The target was a DUF2203 family protein from the Nitrospinae/Tectomicrobia group.

Target sequence: MSKKYFTVEEANRLLPEIIPILRRLMRLHRSISTIAPREVKRLARSRAQNGGSAQGNRYLHDYRQFRSWLLRLQEMGVLLKDVEQGLIDFPHLREGREVYLCWQLGEKGITYWHEIHAGYAGRQPL

Starting nanobody binder, numbered sequentially rather than by an antibody scheme: QVQLQESGGGLEQAGDSLRLSCAASGLNFIFDPSGWFRQAPGKEREFVAYINEVLETTYYTNSVKGRFTISRDNAKNTVYLQMNSLKPEDTAVYYCARSRSLGDSTSEGYYDYWGQGTQVTVSS

Computed backbone of the complex, before any changes:
């Protein structure tokens, strides 16, 4: 498996494509998350029995769309770290070691990095 | 408040099977990837398996592939590790973990919530 490492410039160039995908994921996540875990199992059985509901049909559509957009991000090599806060990490090599470039929805560009285990709270200016 | 609690550990003979459970409370999201890690005495904690239901992926470290199976029951908010054909080298404290991140990872730093661990001991 080859791992994509981003320069700051490469990550910044992807942001215009990432932003609309992330906004879709956030919207879809909110829609799907109104369904309690027990209801997910019931909706799956309803679909199999040809009796779907408007709620069940919307859930299935949104779930498939969510999965599709999440796969798209994964194929680009970026990491969705918190869909509710809109946090994206980019694998990056800094002085020969792996770190993450860190970006949150609303920031104009990539200006932070952090150690793999530190997360958003431990991010440092570039 | 998120809490993860492992159960099902114990003393087994080589070749036996054991099923670990990890119940979560305070989480109500069906998307959070789940993983199992283990730590043998004197060693660093290592990845065992993960499941990501959204991406429909599972992954196992090579030493357990074909013997261990990870699964998830979202209605019970519980993750399982079925361990078949146990070997003495499977002896470790087993930890379950959950991540708010929605991708896949074998990295320990990917996971945000951890259980306290359950001891599995396999005698030869």
């Amino acid at each position: 498996m080859s791992k994509k490492y981003f320069t700051v410039e490469e990550a910044n160039r992807l942001l215009p494509e990432i932003i609309p995908i992330l906004r879709r994921l956030m919207r879809l996540h909110r829609s799907i998350s109104t369904i309690a875990p027990r209801e997910v199992k019931r909706l799956a059985r309803s679909r199999a029995q040809n009796g779907g509901s408007a709620q069940g049909n919307r859930y299935l559509h949104d779930y498939r769309q969510f999965r599709s957009w999440l796969l798209r991000l994964q194929e680009m090599g970026v990491l969705l770290k918190d869909v509710e806060q809109g946090l994206i990490d980019f694998p990056h090599l800094r002085e020969g070691r792996e770190v993450y470039l860190c970006w949150q929805l609303g920031e104009k560009g990539i200006t932070y990095w952090h150690e793999i285990h530190a997360g958003y709270a431990g991010r440092q200016p570039l | 408040q998120v809490q993860l609690q492992e159960s099902g550990g114990g003393l087994e003979q080589a070749g036996d099977s054991l099923r670990l459970s990890c119940a979560a409370s305070g989480l109500n999201f069906i998307f959070d990837p789940s993983g199992w890690f283990r730590q043998a005495p004197g060693k660093e904690r290592e990845f065992v398996a993960y499941i990501n239901e959204v991406l429909e992926t599972t992954y196992y470290t090579n030493s357990v592939k074909g013997r261990f199976t990870i699964s998830r029951d979202n209605a019970k908010n519980t993750v399982y590790l079925q361990m078949n054909s146990l070997k003495p080298e499977d002896t470790a404290v087993y930890y379950c973990a959950r991540s708010r991140s929605l991708g896949d990872s074998t990295s320990e730093g990917y996971y945000d919530y951890w259980g306290q661990g359950t001891q599995v001991t396999v005698s030869s």

Every structure and binding outcome described here was predicted from computed models of the complex, and none was measured.

The first candidate changed S to A at position 101, in the binder's CDR3 loop. S101 had rested against target K81 and hydrogen-bonded to its backbone. The candidate performed about as well in silico as the starting design, which remained the template, the best design so far and the basis for the next change. Alanine kept the packing without the hydrogen bond, and binder F29 lost contact with target H29. In this setting, the serine hydroxyl apparently added little.

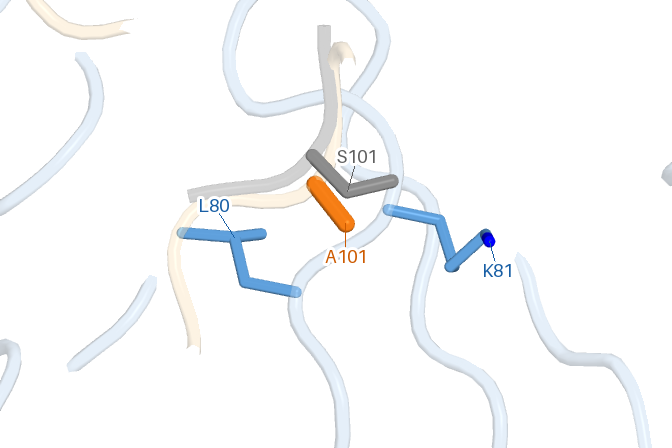
S to A at binder position 101 beside target L80 and K81, with the old side chain gray, the new one orange and target residues blue. Here and below, any dashes link polar atoms that lie close in one sampled model; the text goes by what most predictions agree on, which may be fewer bonds.

In CDR2, E to Y at position 56 replaced a glutamate that lay against target R67 and formed a salt bridge with it. This candidate underperformed in silico and was set aside. It could not be placed reliably on the target, so its contacts were unknown. A likely cost was trading the negative charge that complemented the arginine for a bulky, neutral ring.

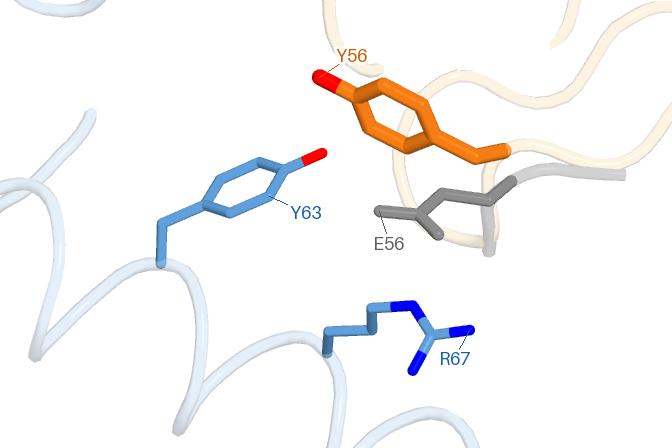
E to Y at binder position 56, laid onto the template's pose near target Y63 and R67.

Binder Y110, in CDR3, only grazed target K81 before the change of Y to E at position 110. The modelled interface improved, and the candidate became the template. E110 formed a salt bridge with K81, suggesting that an opposite charge suited this lysine better than a loosely placed ring. Elsewhere, binder L55 gained contact with target Q74 but lost its backbone hydrogen bond to target R67, and binder framework residue N77 met target P37.

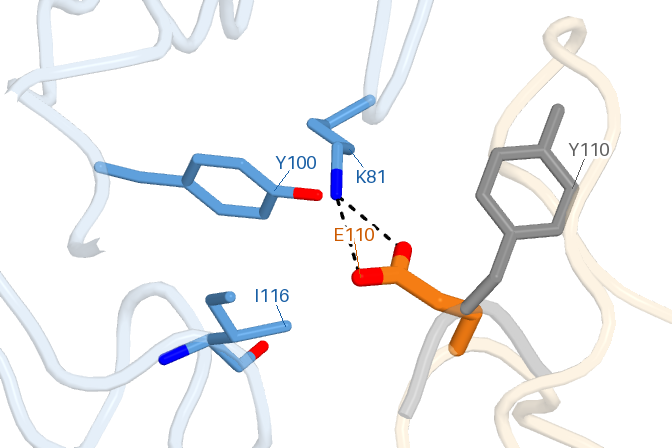
Y to E at binder position 110, with target K81, Y100 and I116.

Next came S to T at position 101. In the new template, this serine hydrogen-bonded to the backbone of target L80, and both packed against target K81 and paired with its backbone. The change was predicted to destabilize the complex and was dropped. Threonine still touched and hydrogen-bonded to K81, but the serine's bonds to the target backbone were gone. Its extra methyl group may have disturbed a close fit along this strand. New polar links from binder R100 to target E84 and binder E110 to target Y100 did not compensate, and the recently gained contacts with target Q74 and P37 disappeared.

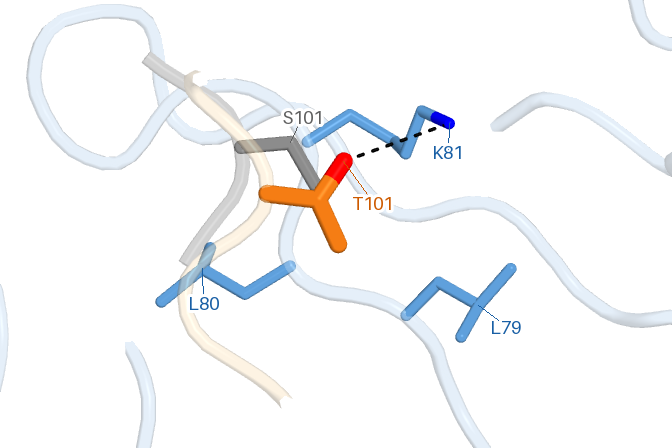
S to T at binder position 101, alongside target L79, L80 and K81.

The change of G to S at position 103 added a side chain where CDR3 had scarcely reached target L80. The candidate outperformed the template in silico and replaced it, carrying E110 along. S103 lay against target L79 and hydrogen-bonded to the backbone of L80, although binder N77 lost contact with target P37. A small polar residue probably helped by engaging a backbone group on the strand without crowding it.

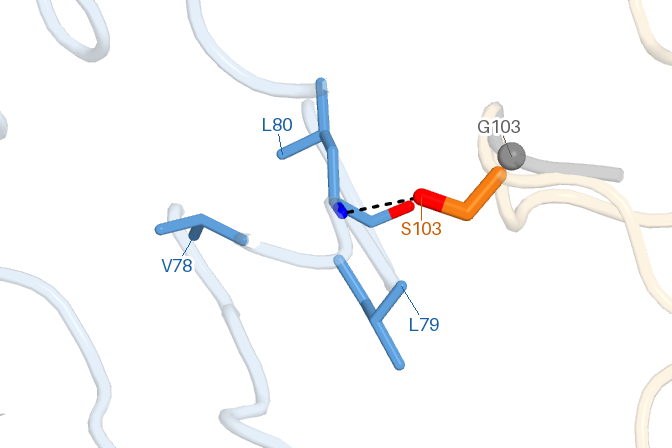
G to S at binder position 103, near target V78, L79 and L80.

One residue further along CDR3, D to L at position 104 replaced an aspartate that had only brushed target Q74. Predicted stability was essentially unchanged, so the template stayed. Leucine found no lasting partner, and binder E56 lost its packing against target R67. Added hydrophobic surface presumably offered little with nothing to bury it against.

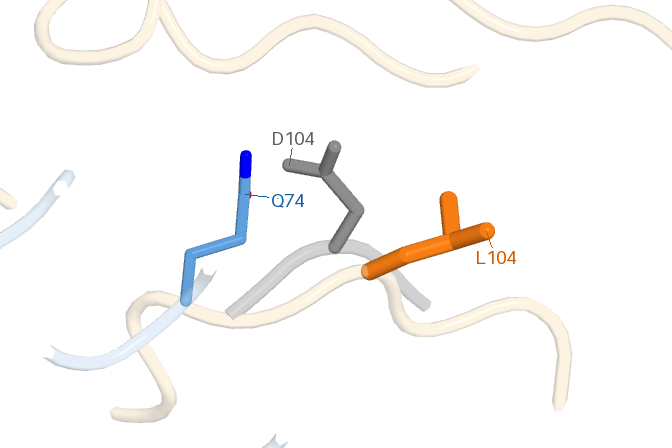
D to L at binder position 104, with target Q74.

Another candidate changed S to N at position 103, where serine touched target L79 and bonded to the backbone of target L80. The modelled interface deteriorated, and serine was retained. Asparagine made the same contacts, but neighboring binder L102 no longer packed against L80. The position seemed to favor a polar side chain small enough to leave its neighbor undisturbed.

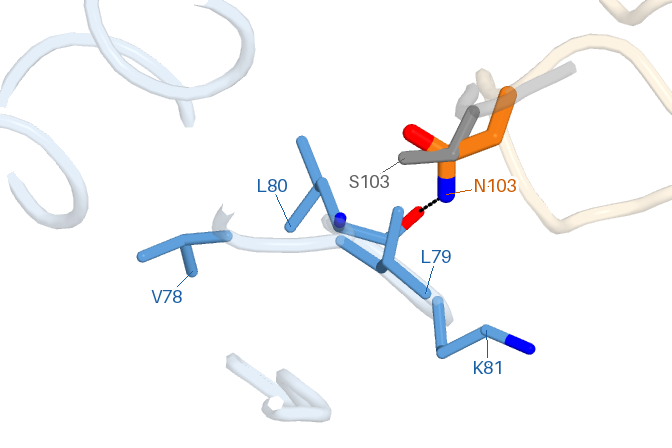
S to N at binder position 103, beside target V78, L79, L80 and K81.

Binder R100, in CDR3, formed a salt bridge with target D82. With R to G at position 100, the candidate underperformed by a wide margin in silico and was discarded. No dependable binding arrangement emerged. Loss of the charge pair was a plausible cause, perhaps compounded by the flexibility that glycine brings to a loop.

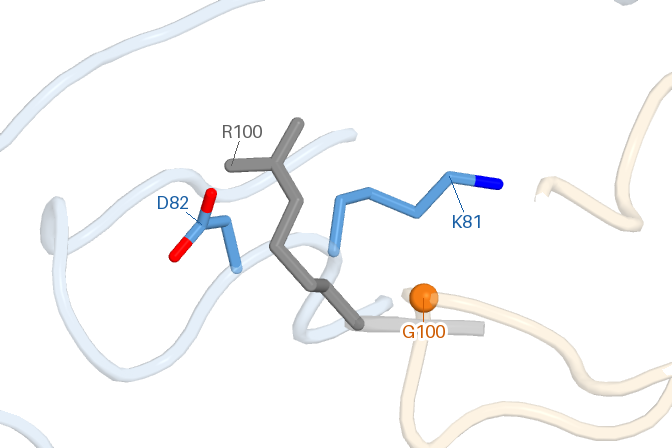
R to G at binder position 100, with target K81 and D82.

In CDR1, I to F at position 30 enlarged a residue that sat against target P37. The complex was predicted to be less stable, so the template kept isoleucine. Phenylalanine reached both P37 and target V40, but binder F29 lost its contacts with target I32 and F66. The larger ring may have won its extra contact by shifting the loop at its neighbor's expense.

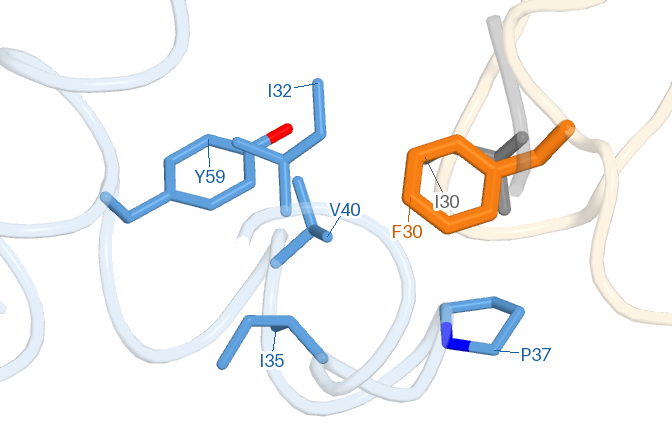
I to F at binder position 30, among target I32, I35, P37, V40 and Y59.

The change of R to H at position 100 put an imidazole ring in place of the arginine paired with target D82. The modelled interface deteriorated sharply, and the change was not kept. Histidine touched D82 without forming a salt bridge, and binder F29 lost contact with target F66. Because histidine is mostly uncharged at neutral pH, this result and the glycine result both pointed to a need for positive charge.

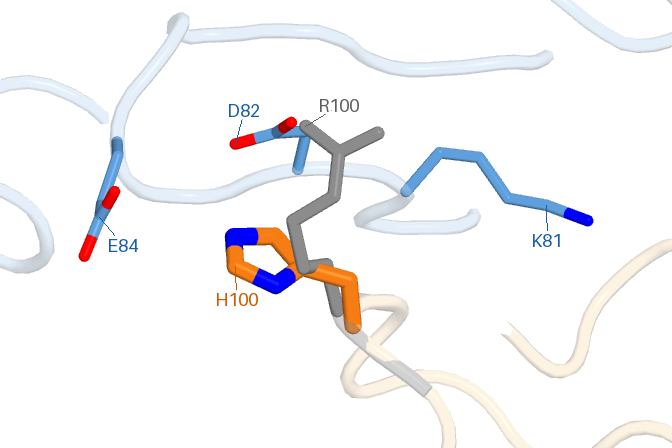
R to H at binder position 100, near target K81, D82 and E84.

Binder E53, in CDR2, made only marginal contact with target Y63 in the template. Changing E to A at position 53 was predicted to destabilize the complex, and glutamate stayed. Alanine was similarly peripheral, but the CDR1 contacts rearranged. Binder F29 lost target H29, I32 and F66, while binder F31 picked up H29 and F66 and binder I30 met target Y59. The glutamate may therefore have helped indirectly, by positioning the adjacent loop.

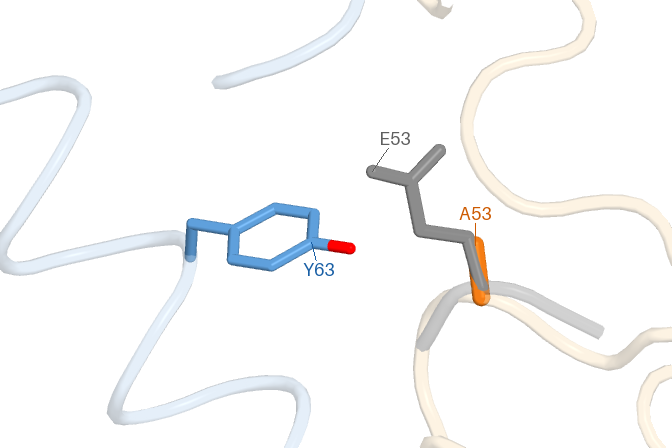
E to A at binder position 53, with target Y63.

Also in CDR2, L to D at position 55 replaced a leucine nestled against target L70, L71 and Q74. In silico, this candidate fell far short of the template and was abandoned. Modelling gave no trustworthy placement for it. A short, charged side chain was probably a poor match for the target leucines, where it would shed water without finding an opposite charge.

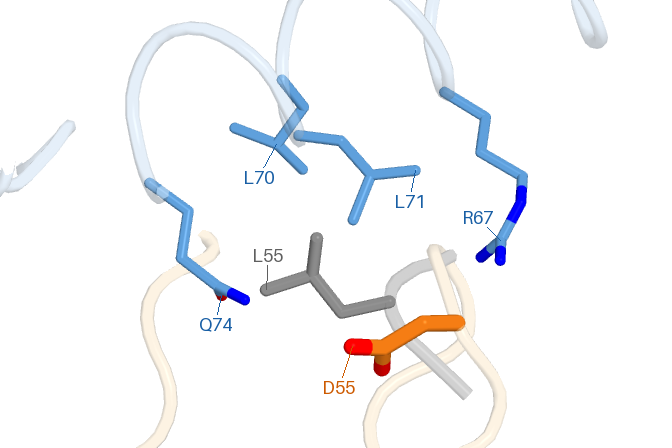
L to D at binder position 55, laid onto the template's pose by target R67, L70, L71 and Q74.

The next candidate changed S to I at position 107, a CDR3 site in light contact with target H117. The modelled interface was about as good as before, and the template was unchanged. Isoleucine merely skimmed target I116, apparently burying too little surface to matter.

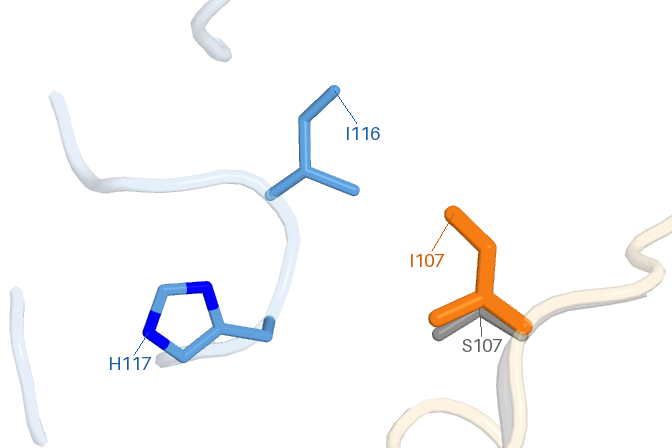
S to I at binder position 107, near target I116 and H117.

In CDR1, N to I at position 28 replaced an asparagine that just reached target S33. This candidate roughly matched the template in silico and was not adopted. Isoleucine made no consistent target contact, suggesting that the position lay outside the working interface.

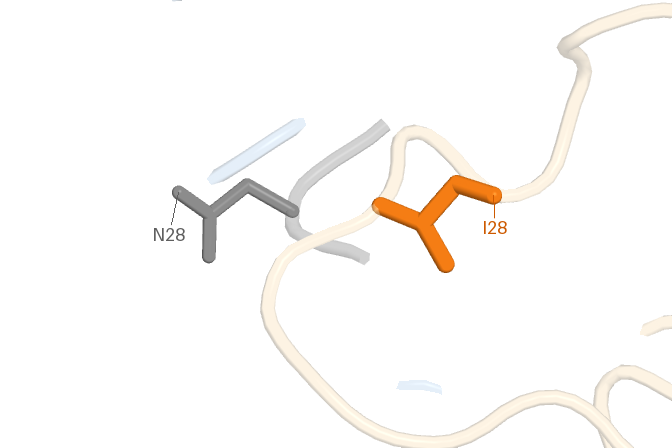
N to I at binder position 28, with the old binder laid onto the new pose and no target residue close enough to draw.

With R to K at position 100, lysine took the place of the arginine that formed the salt bridge to target D82. The change was predicted to stabilize the complex, and it joined S103 and E110 in the template. Lysine preserved the salt bridge and also packed against D82. Unlike glycine or histidine, it supplied a dependable positive charge, and its slimmer tip may have fitted more closely than that of arginine.

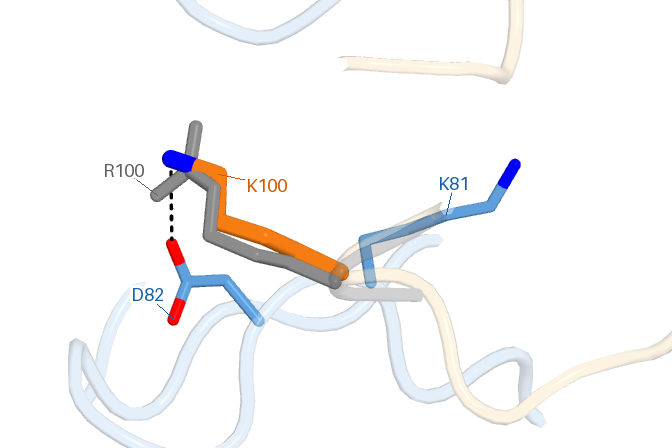
R to K at binder position 100, beside target K81 and D82.

The change of I to S at position 30 put a small polar residue where isoleucine leaned on target P37. The candidate underperformed in silico and was set aside. Serine had no persistent contact with the target, and binder F29 came away from target H29, I32 and F66. Together with the phenylalanine result, this suggested that a medium-sized hydrophobic residue here helped hold F29 in place.

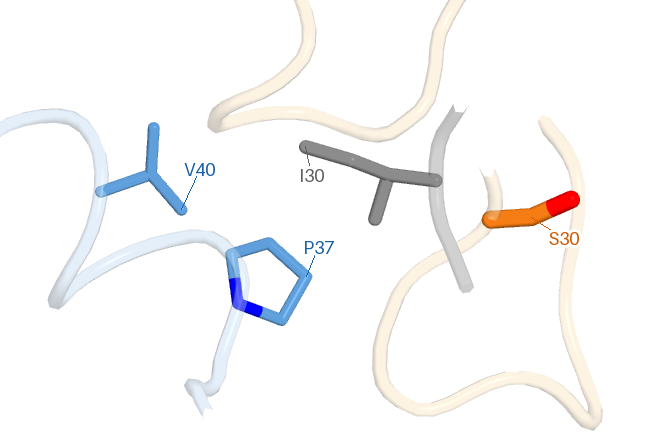
I to S at binder position 30, with target P37 and V40.

S to A at position 101 was then tried on the current template, where serine bonded to the backbones of target L80 and K81 and packed against K81. The modelled interface deteriorated, so serine remained. Alanine kept the packing and backbone pairing with K81, but both it and binder S103 lacked the earlier hydrogen bonds to L80. A change that had been neutral in the starting design now carried a cost, probably because the hydroxyl had become part of a network involving S103.

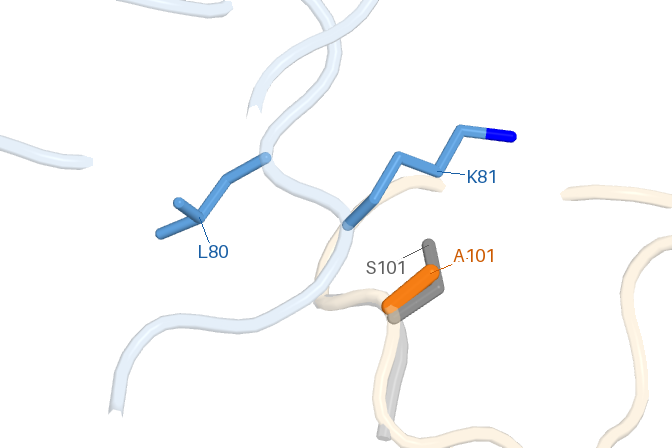
S to A at binder position 101, next to target L80 and K81.

The best design overall combined R to K at position 100, G to S at position 103 and Y to E at position 110, all in CDR3. It far outperformed the starting design in silico, although its interface was predicted with only moderate confidence.

Final sequence: QVQLQESGGGLEQAGDSLRLSCAASGLNFIFDPSGWFRQAPGKEREFVAYINEVLETTYYTNSVKGRFTISRDNAKNTVYLQMNSLKPEDTAVYYCARSKSLSDSTSEGEYDYWGQGTQVTVSS

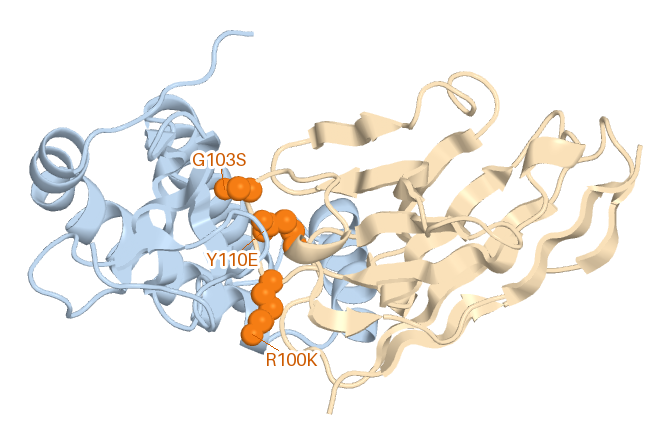
The whole final complex, with the target pale blue, the binder pale orange and the side chains that differ from the start as orange spheres.

The predictions favored a binder whose CDR3 complemented the target strand from L79 to D82 in both charge and shape. That meant a positive residue at binder position 100, preferably lysine, facing target D82, and glutamate at position 110 facing target K81. Small serines at binder positions 101 and 103 bonded to the strand's backbone. Between them, binder L102, which was never varied, packed against target F66, L70, L80 and V83.

Along the target's helices, the favored contacts were largely hydrophobic. Binder V54 and L55 covered the patch around target L70, with the acidic binder E56 pairing with target R67. Binder F29 and F31 together covered target H29, I32, Y59, Y63 and F66, apparently supported by a medium-sized hydrophobic residue at binder position 30 and by binder E53. The roles of F29, F31 and V54 were inferred from contacts, since none was changed.

The predictions argued against removing the charge at binder positions 53, 56 or 100, putting aspartate at 55, enlarging the serines at 101 and 103, or making position 30 either bulky or small and polar. They also favored keeping the hydroxyl at 101 once the other CDR3 changes were present. Hydrophobic replacements at the peripheral binder positions 28, 104 and 107 brought no predicted benefit.